Target, a DUF538 domain-containing protein from Petrosaviidae (possibly a single domain of it): MASQTIESYREGAEIVRGDALCKKKSIELLEELNLPKGLFPLEDIEEFGYNRAVGFVWLVQKKKREHTFKKIKQVVSYAAEVTAFVEKGKLKKVMGVKVRELLLWLTVVEVFIEDATIGKITFKTSTGYPIAFMFLRSTLESKEREMQLRKRKIKEFLN

Starting design, an 89-residue minibinder: SEEEERELASIFKEEDRVPLKEYGKLLKGMSSEEKIEVLLEVLEKRKDKEFAKRLAKAHMIIYKRALGDNFPPEVRKVYDKLKEVAERQ

Predicted complex (target, then binder):
């Protein structure tokens, strides 16, 4: 489990406690890695640790939580313990994260930037089914126009 | 893993490359439930029946990897439809 892995990386790590400081540190790390600030929407965070020598990060929150990224209509589940190995623009060997897709909870194993200019991020899952997320900064177009365009594109694909 | 991605890719043929790209674009921004609705509509209504069969087979692999043999009732309904389409003559 993630707990034993966390313990093995505590020595030499920067470790902080308390929700506010943990949130601040996680956002700072995400910015350093060129990843979206909202990637870890955890709450009641008890501990954040980052072992820079090996690139290992962990977050401990009070309980498992689900978060809906409303702009992209994606639901992501975060366990009480979330861990990953980090690189610039990438999280590897992710533990504690699942995404709702096709009526499944798919285990996320990697997250990486595919196109930083438009904020395109890909979630790799253990099933081989990739899920691309877009963390857009710009405003949305009209929902009514989007619905009509979507219906037309579905009909064309059926043709 | 890369091996798992190759297995899914191996189900499809060269002629599926464009339709798969368009299918992926079609699903962007949809919820889990909306994607299922579109999948089922494509499996039932798309004229290219061989593409539909291959799409169904790929999704069966995804469900087996995620759940093994223990499908909740709502997933069982989807899986049974996938199997029906994949096994059509």

The site includes a helical stretch of the target bearing R150, K153, I154, F157 and L158, a hydrophobic run from L102 to L104, and a loop around T127. Charged residues such as K73, E101, K120 and K124 add polar surface. All structures and binding outcomes here are computational estimates, and none has been measured. Each candidate carries one swap in the binder and is compared with the parent, the best design up to that point.

## L26M in helix 2

Binder L26 rests against target K153, I154 and F157. The predicted consequence of L26M is roughly preserved binding, and the parent stays. Methionine reaches the same residues, so a flexible hydrophobic side chain seems able to stand in for leucine.

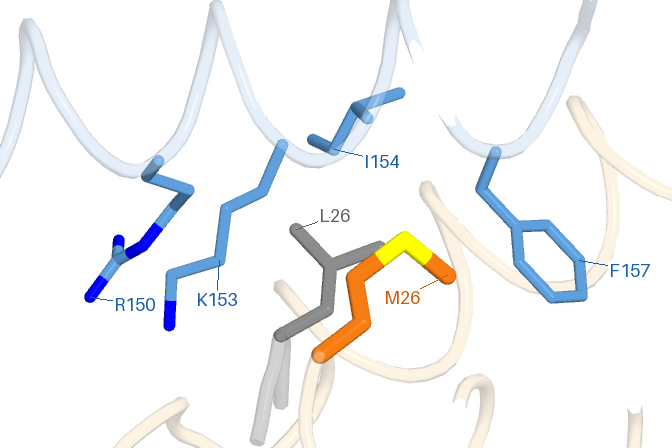
L26M beside target R150, K153, I154 and F157, with the old side chain gray, the new one orange and target residues blue. In every panel, a dashed line is a polar contact in that particular model; only those that persist from model to model count as bonds in the text.

## K28I in the loop after helix 2

Binder K28 lies close to another positive charge, target K120. The K28I variant is predicted to gain affinity and becomes the parent. Isoleucine settles against target F133 and M134, and its backbone hydrogen-bonds to R150, although binder E34 loses its salt bridge to that arginine. Trading charge repulsion for hydrophobic contact probably explains the gain.

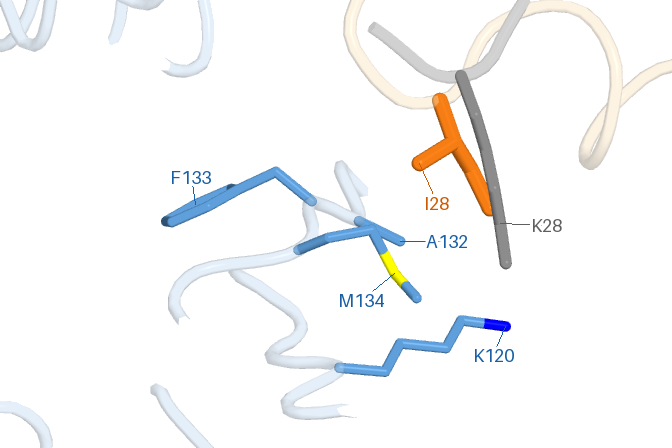
K28I with target K120, A132, F133 and M134.

## P19A in helix 2

Binder P19 only grazes target F157. In the P19A variant, modelled recognition of the target is essentially intact, and the parent is kept. Alanine is just as peripheral, which suggests that the proline ring contributes little to the interface.

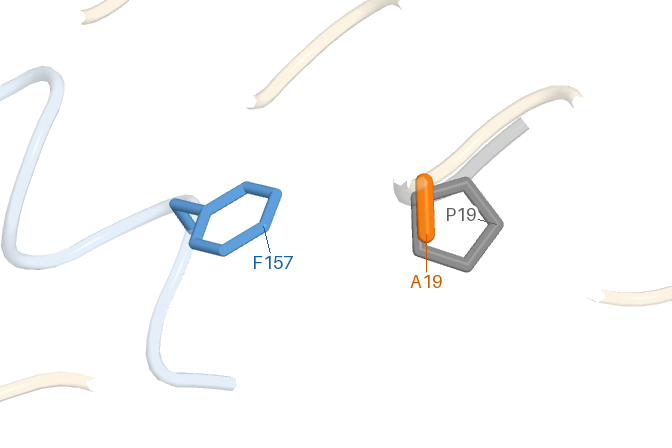
P19A near target F157.

## R65L in helix 4

Binder R65 lies against target T127 and hydrogen-bonds to its backbone. For the R65L variant, we'd expect weaker binding than the parent's, so the swap is dropped. Leucine cannot donate that bond and finds no lasting contact. Binder E5 and L8 also lose hold of target K124 and G128, hinting that the arginine steadies this whole edge.

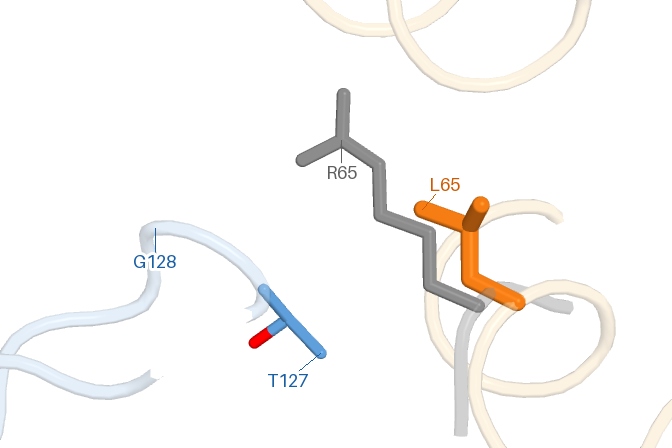
R65L with target T127 and G128.

## G29A in the loop after helix 2

Binder G29 makes glancing contact with target I72, K73, A132 and R150. Once G29A is introduced, the predicted interaction persists much as before, and the parent stays. The new methyl group meets target I72 while binder S31 slips off K73, and these small changes may cancel.

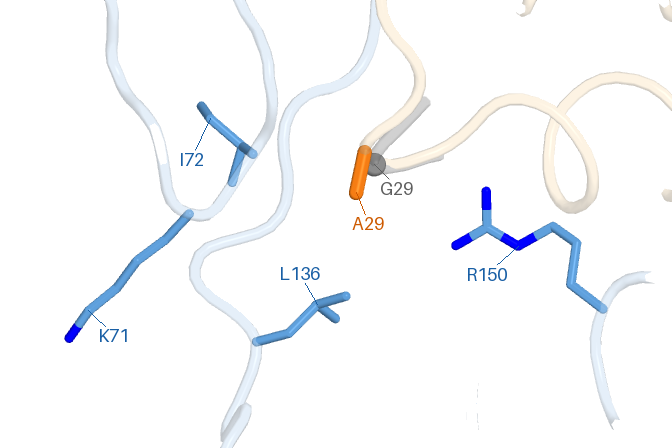
G29A with target K71, I72, L136 and R150.

## E22A in helix 2

Binder E22 leans on target F157. The computed consequence of E22A is largely preserved binding, with no change of parent. Alanine still touches the ring, so the contact probably needs neither the length nor the charge of glutamate.

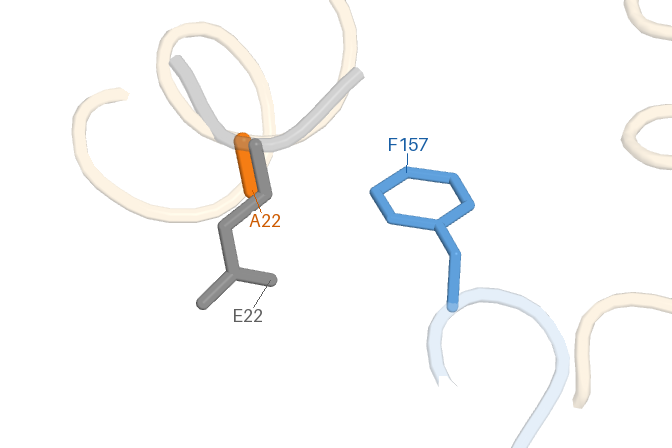
E22A next to target F157.

## L26I in helix 2

In the current parent, binder L26 contacts target K153, I154 and F157, and its backbone hydrogen-bonds to R150. The L26I variant is expected to keep about the same affinity and is not adopted. Isoleucine retains the side-chain contacts, though not the backbone bond. As with methionine, hydrophobic bulk appears to matter more than exact shape.

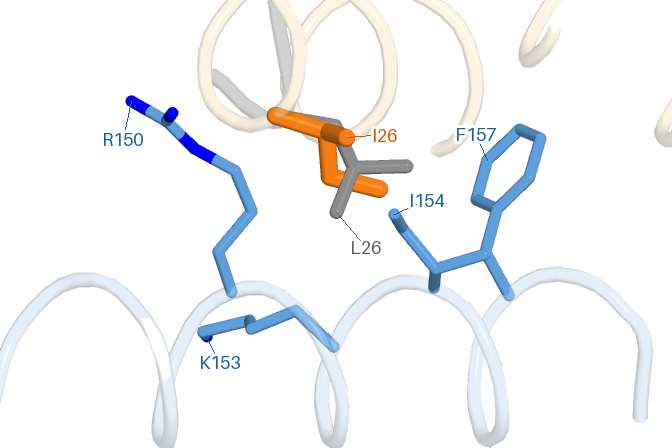
L26I with target R150, K153, I154 and F157.

## L82M in helix 5

Binder L82 has no consistent contact with the target. In the L82M variant, predicted recognition is better, and this candidate becomes the parent. Methionine is also out of reach of the target. Elsewhere, binder E34 regains its salt bridge to target R150, while binder I28 loses its bond to R150 and H59 its contact with L102. The contacts don't explain the gain, which may come from a shift within the binder.

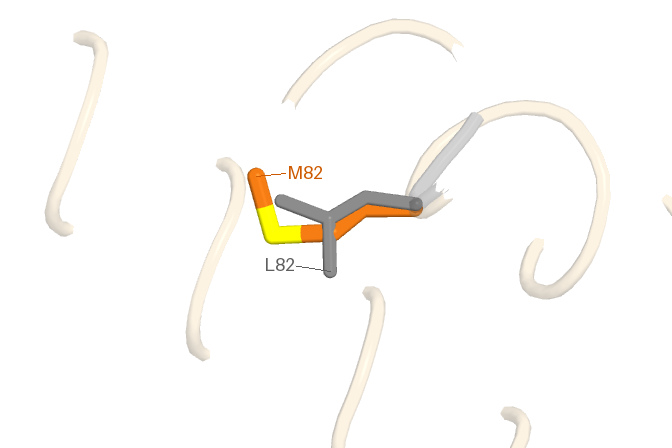
L82M, with no target residue close enough to be drawn.

## E34D in helix 3

Binder E34 forms salt bridges with target K73 and R150. For the E34D variant, we'd expect binding below the parent's, and glutamate stays. Aspartate has the same charge but holds neither partner. Being a methylene shorter, it probably cannot reach them.

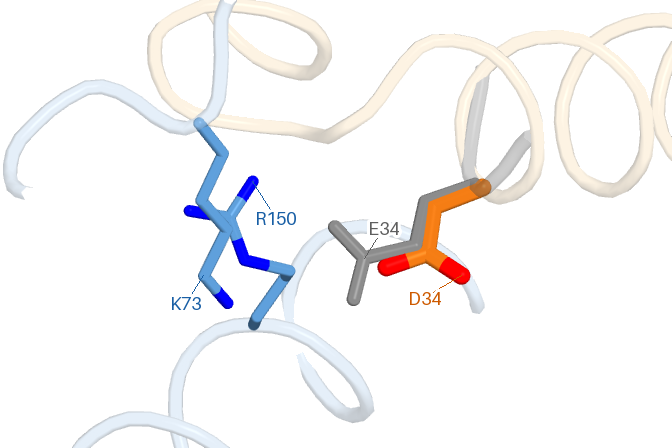
E34D with target K73 and R150.

## E4W in helix 1

Binder E4 skims target S126, T127 and G128. Once E4W is introduced, the modelled interaction weakens, so the parent is retained. Tryptophan does lie against T127 and G128, but binder E5 loses its salt bridge to K124, and both E5 and L8 come away from G128. The bulky ring seems to displace contacts worth more than its own.

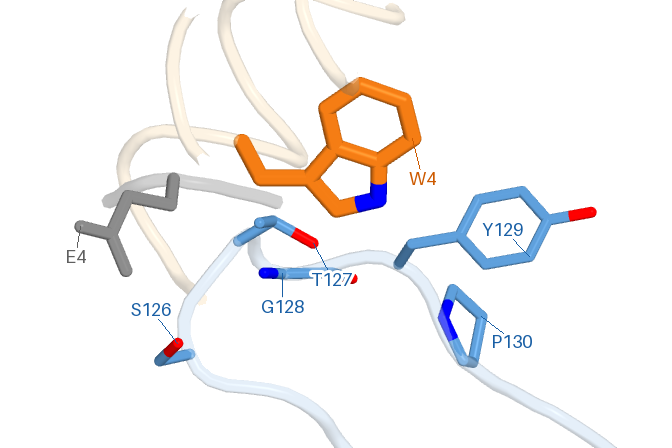
E4W with target S126, T127, G128, Y129 and P130.

## H59K in helix 4

Binder H59 lightly brushes target L102 and Y129. The predicted consequence of H59K is greatly weakened binding, and the swap is discarded. The variant cannot be placed reliably on the target, so there are no new contacts to interpret. One possibility is that a long, positively charged side chain is costly beside these largely nonpolar residues.

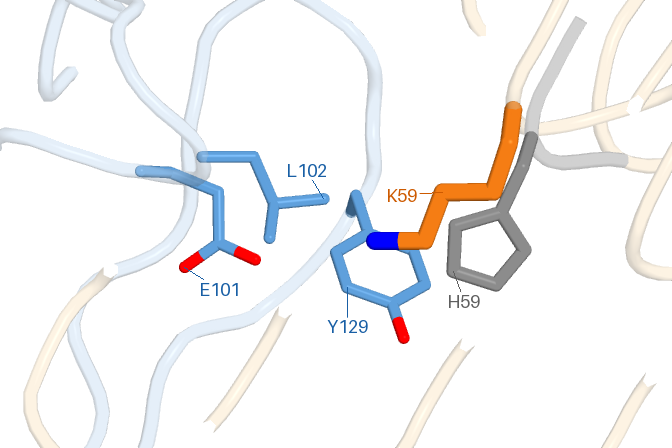
H59K with target E101, L102 and Y129.

## R65T in helix 4

Binder R65 still touches target T127 and bonds to its backbone. The R65T variant is predicted to lose affinity and is set aside. Threonine makes no stable contact, and the salt bridges from binder E5 to K124 and from E34 to R150 disappear, despite a new backbone bond between binder S1 and target S126. Taken with R65L, this suggests that the position needs both reach and a hydrogen-bond donor.

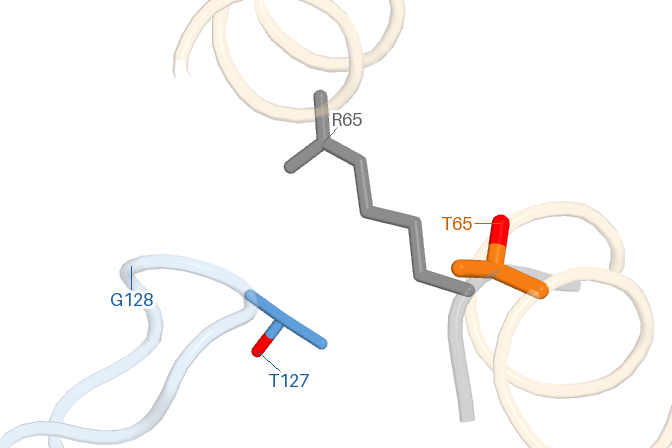
R65T with target T127 and G128.

## V75N in helix 5

Binder V75 sits at the fringe of target L103 and L104. In the V75N variant, computed recognition is better, making it the new parent. Asparagine hydrogen-bonds to the backbone of L103. Binder E33 also meets L103, H59 returns to L102 and E74 pairs with R100, while a few contacts lapse, including the salt bridge from E5 to K124. The amide probably helps by satisfying a backbone group that valine could not.

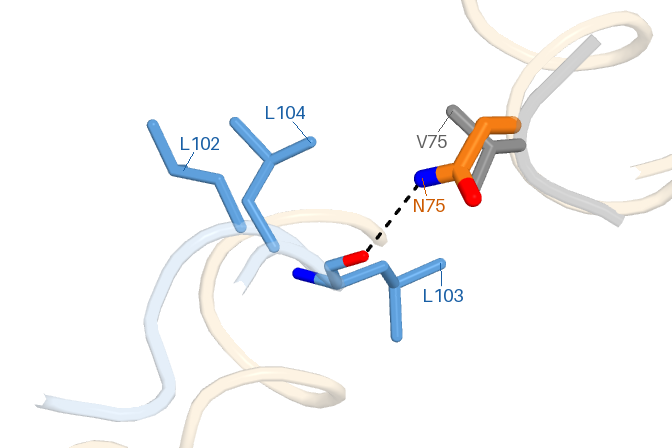
V75N with target L102, L103 and L104.

## G29D in the loop after helix 2

Binder G29 is in only faint contact with target I72, K73 and R150. For the G29D variant, we'd expect stronger binding than the parent's, and the swap is carried forward. Aspartate rests on I72, binder F12 and R17 pick up target I131 and F133, and E5 recovers its salt bridge to K124. Alanine also reached I72 in an earlier parent without a predicted gain, so that contact is unlikely to be the whole reason. A short acid may suit the positive surroundings or reposition the loop, though it forms no salt bridge itself.

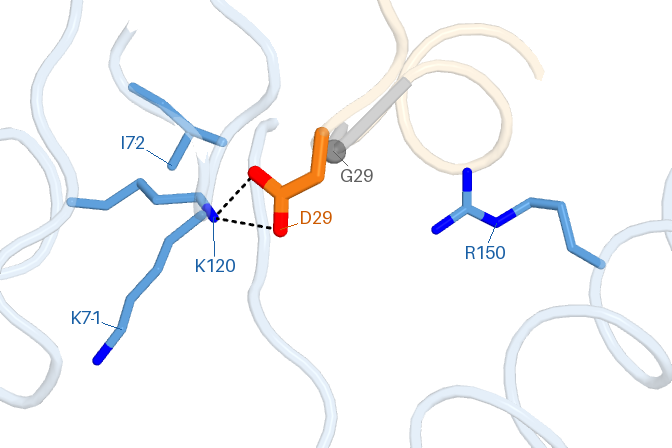
G29D with target K71, I72, K120 and R150.

## L20F in helix 2

Binder L20 nestles against target F133. Once L20F is introduced, the predicted interaction weakens, and leucine is kept. Phenylalanine fails to hold F133, and binder F12, R17 and Y23 lose target I131, F133 and M134, respectively. Binder D29 gains bonds to M134 and R137, apparently too little to compensate. The larger ring probably fits this patch poorly.

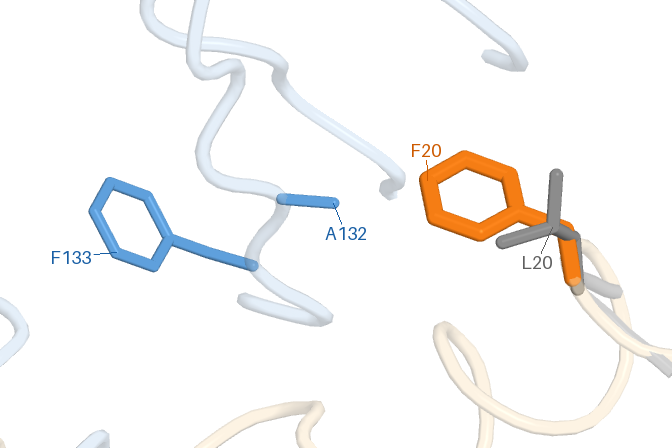
L20F with target A132 and F133.

## D29E in the loop after helix 2

Binder D29 lies against target I72. The modelled consequence of D29E is weakened binding, so the parent stands. Glutamate keeps I72 and adds a salt bridge to target R137, but it also approaches target E146. Repulsion from that acid may outweigh the new pairing.

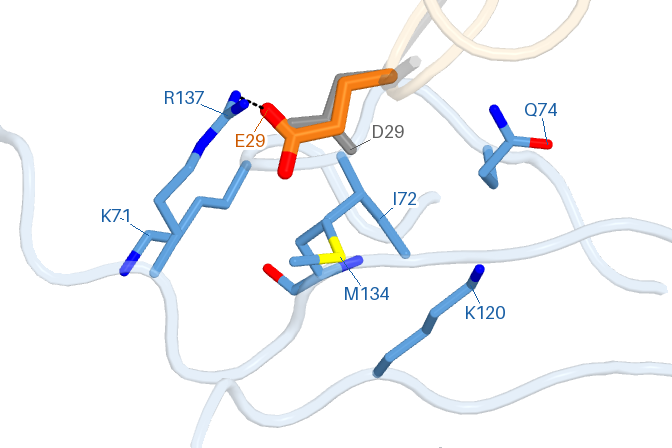
D29E with target K71, I72, Q74, K120, M134 and R137.

## The resulting design

The best design overall carries K28I/G29D/V75N/L82M: SEEEERELASIFKEEDRVPLKEYGKLLIDMSSEEKIEVLLEVLEKRKDKEFAKRLAKAHMIIYKRALGDNFPPENRKVYDKMKEVAERQ

It is predicted to bind far better than the starting design, and its interface is modelled with confidence.

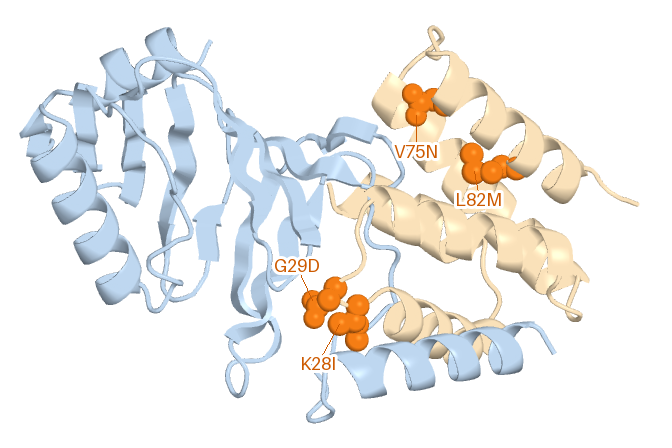
The whole final complex, with the target pale blue, the binder pale orange and side chains that differ from the start as orange spheres.

## What this target wants

The predictions favor hydrophobic cover for the target's nonpolar patches. Binder Y23, L26, V42 and F51 gather around target F157, while I36, Y63, A66 and L67 cover L102 to L104. Of these, only position 26 is varied, and leucine, methionine and isoleucine fare alike. Leucine is preferred to phenylalanine at 20, against target F133, and isoleucine to lysine at 28. Positions 19 and 22 tolerate alanine, and methionine is favored at 82 for no clear reason.

At polar positions, the predictions favor side chains of the right length: arginine at 65 for the backbone of target T127, asparagine at 75 for the backbone of L103, glutamate at 34 for K73, and aspartate at 29 beside I72. They argue against shortening 34 or 65, extending the acid at 29 toward target E146, crowding position 4 with tryptophan and, most strongly, replacing histidine with lysine at 59.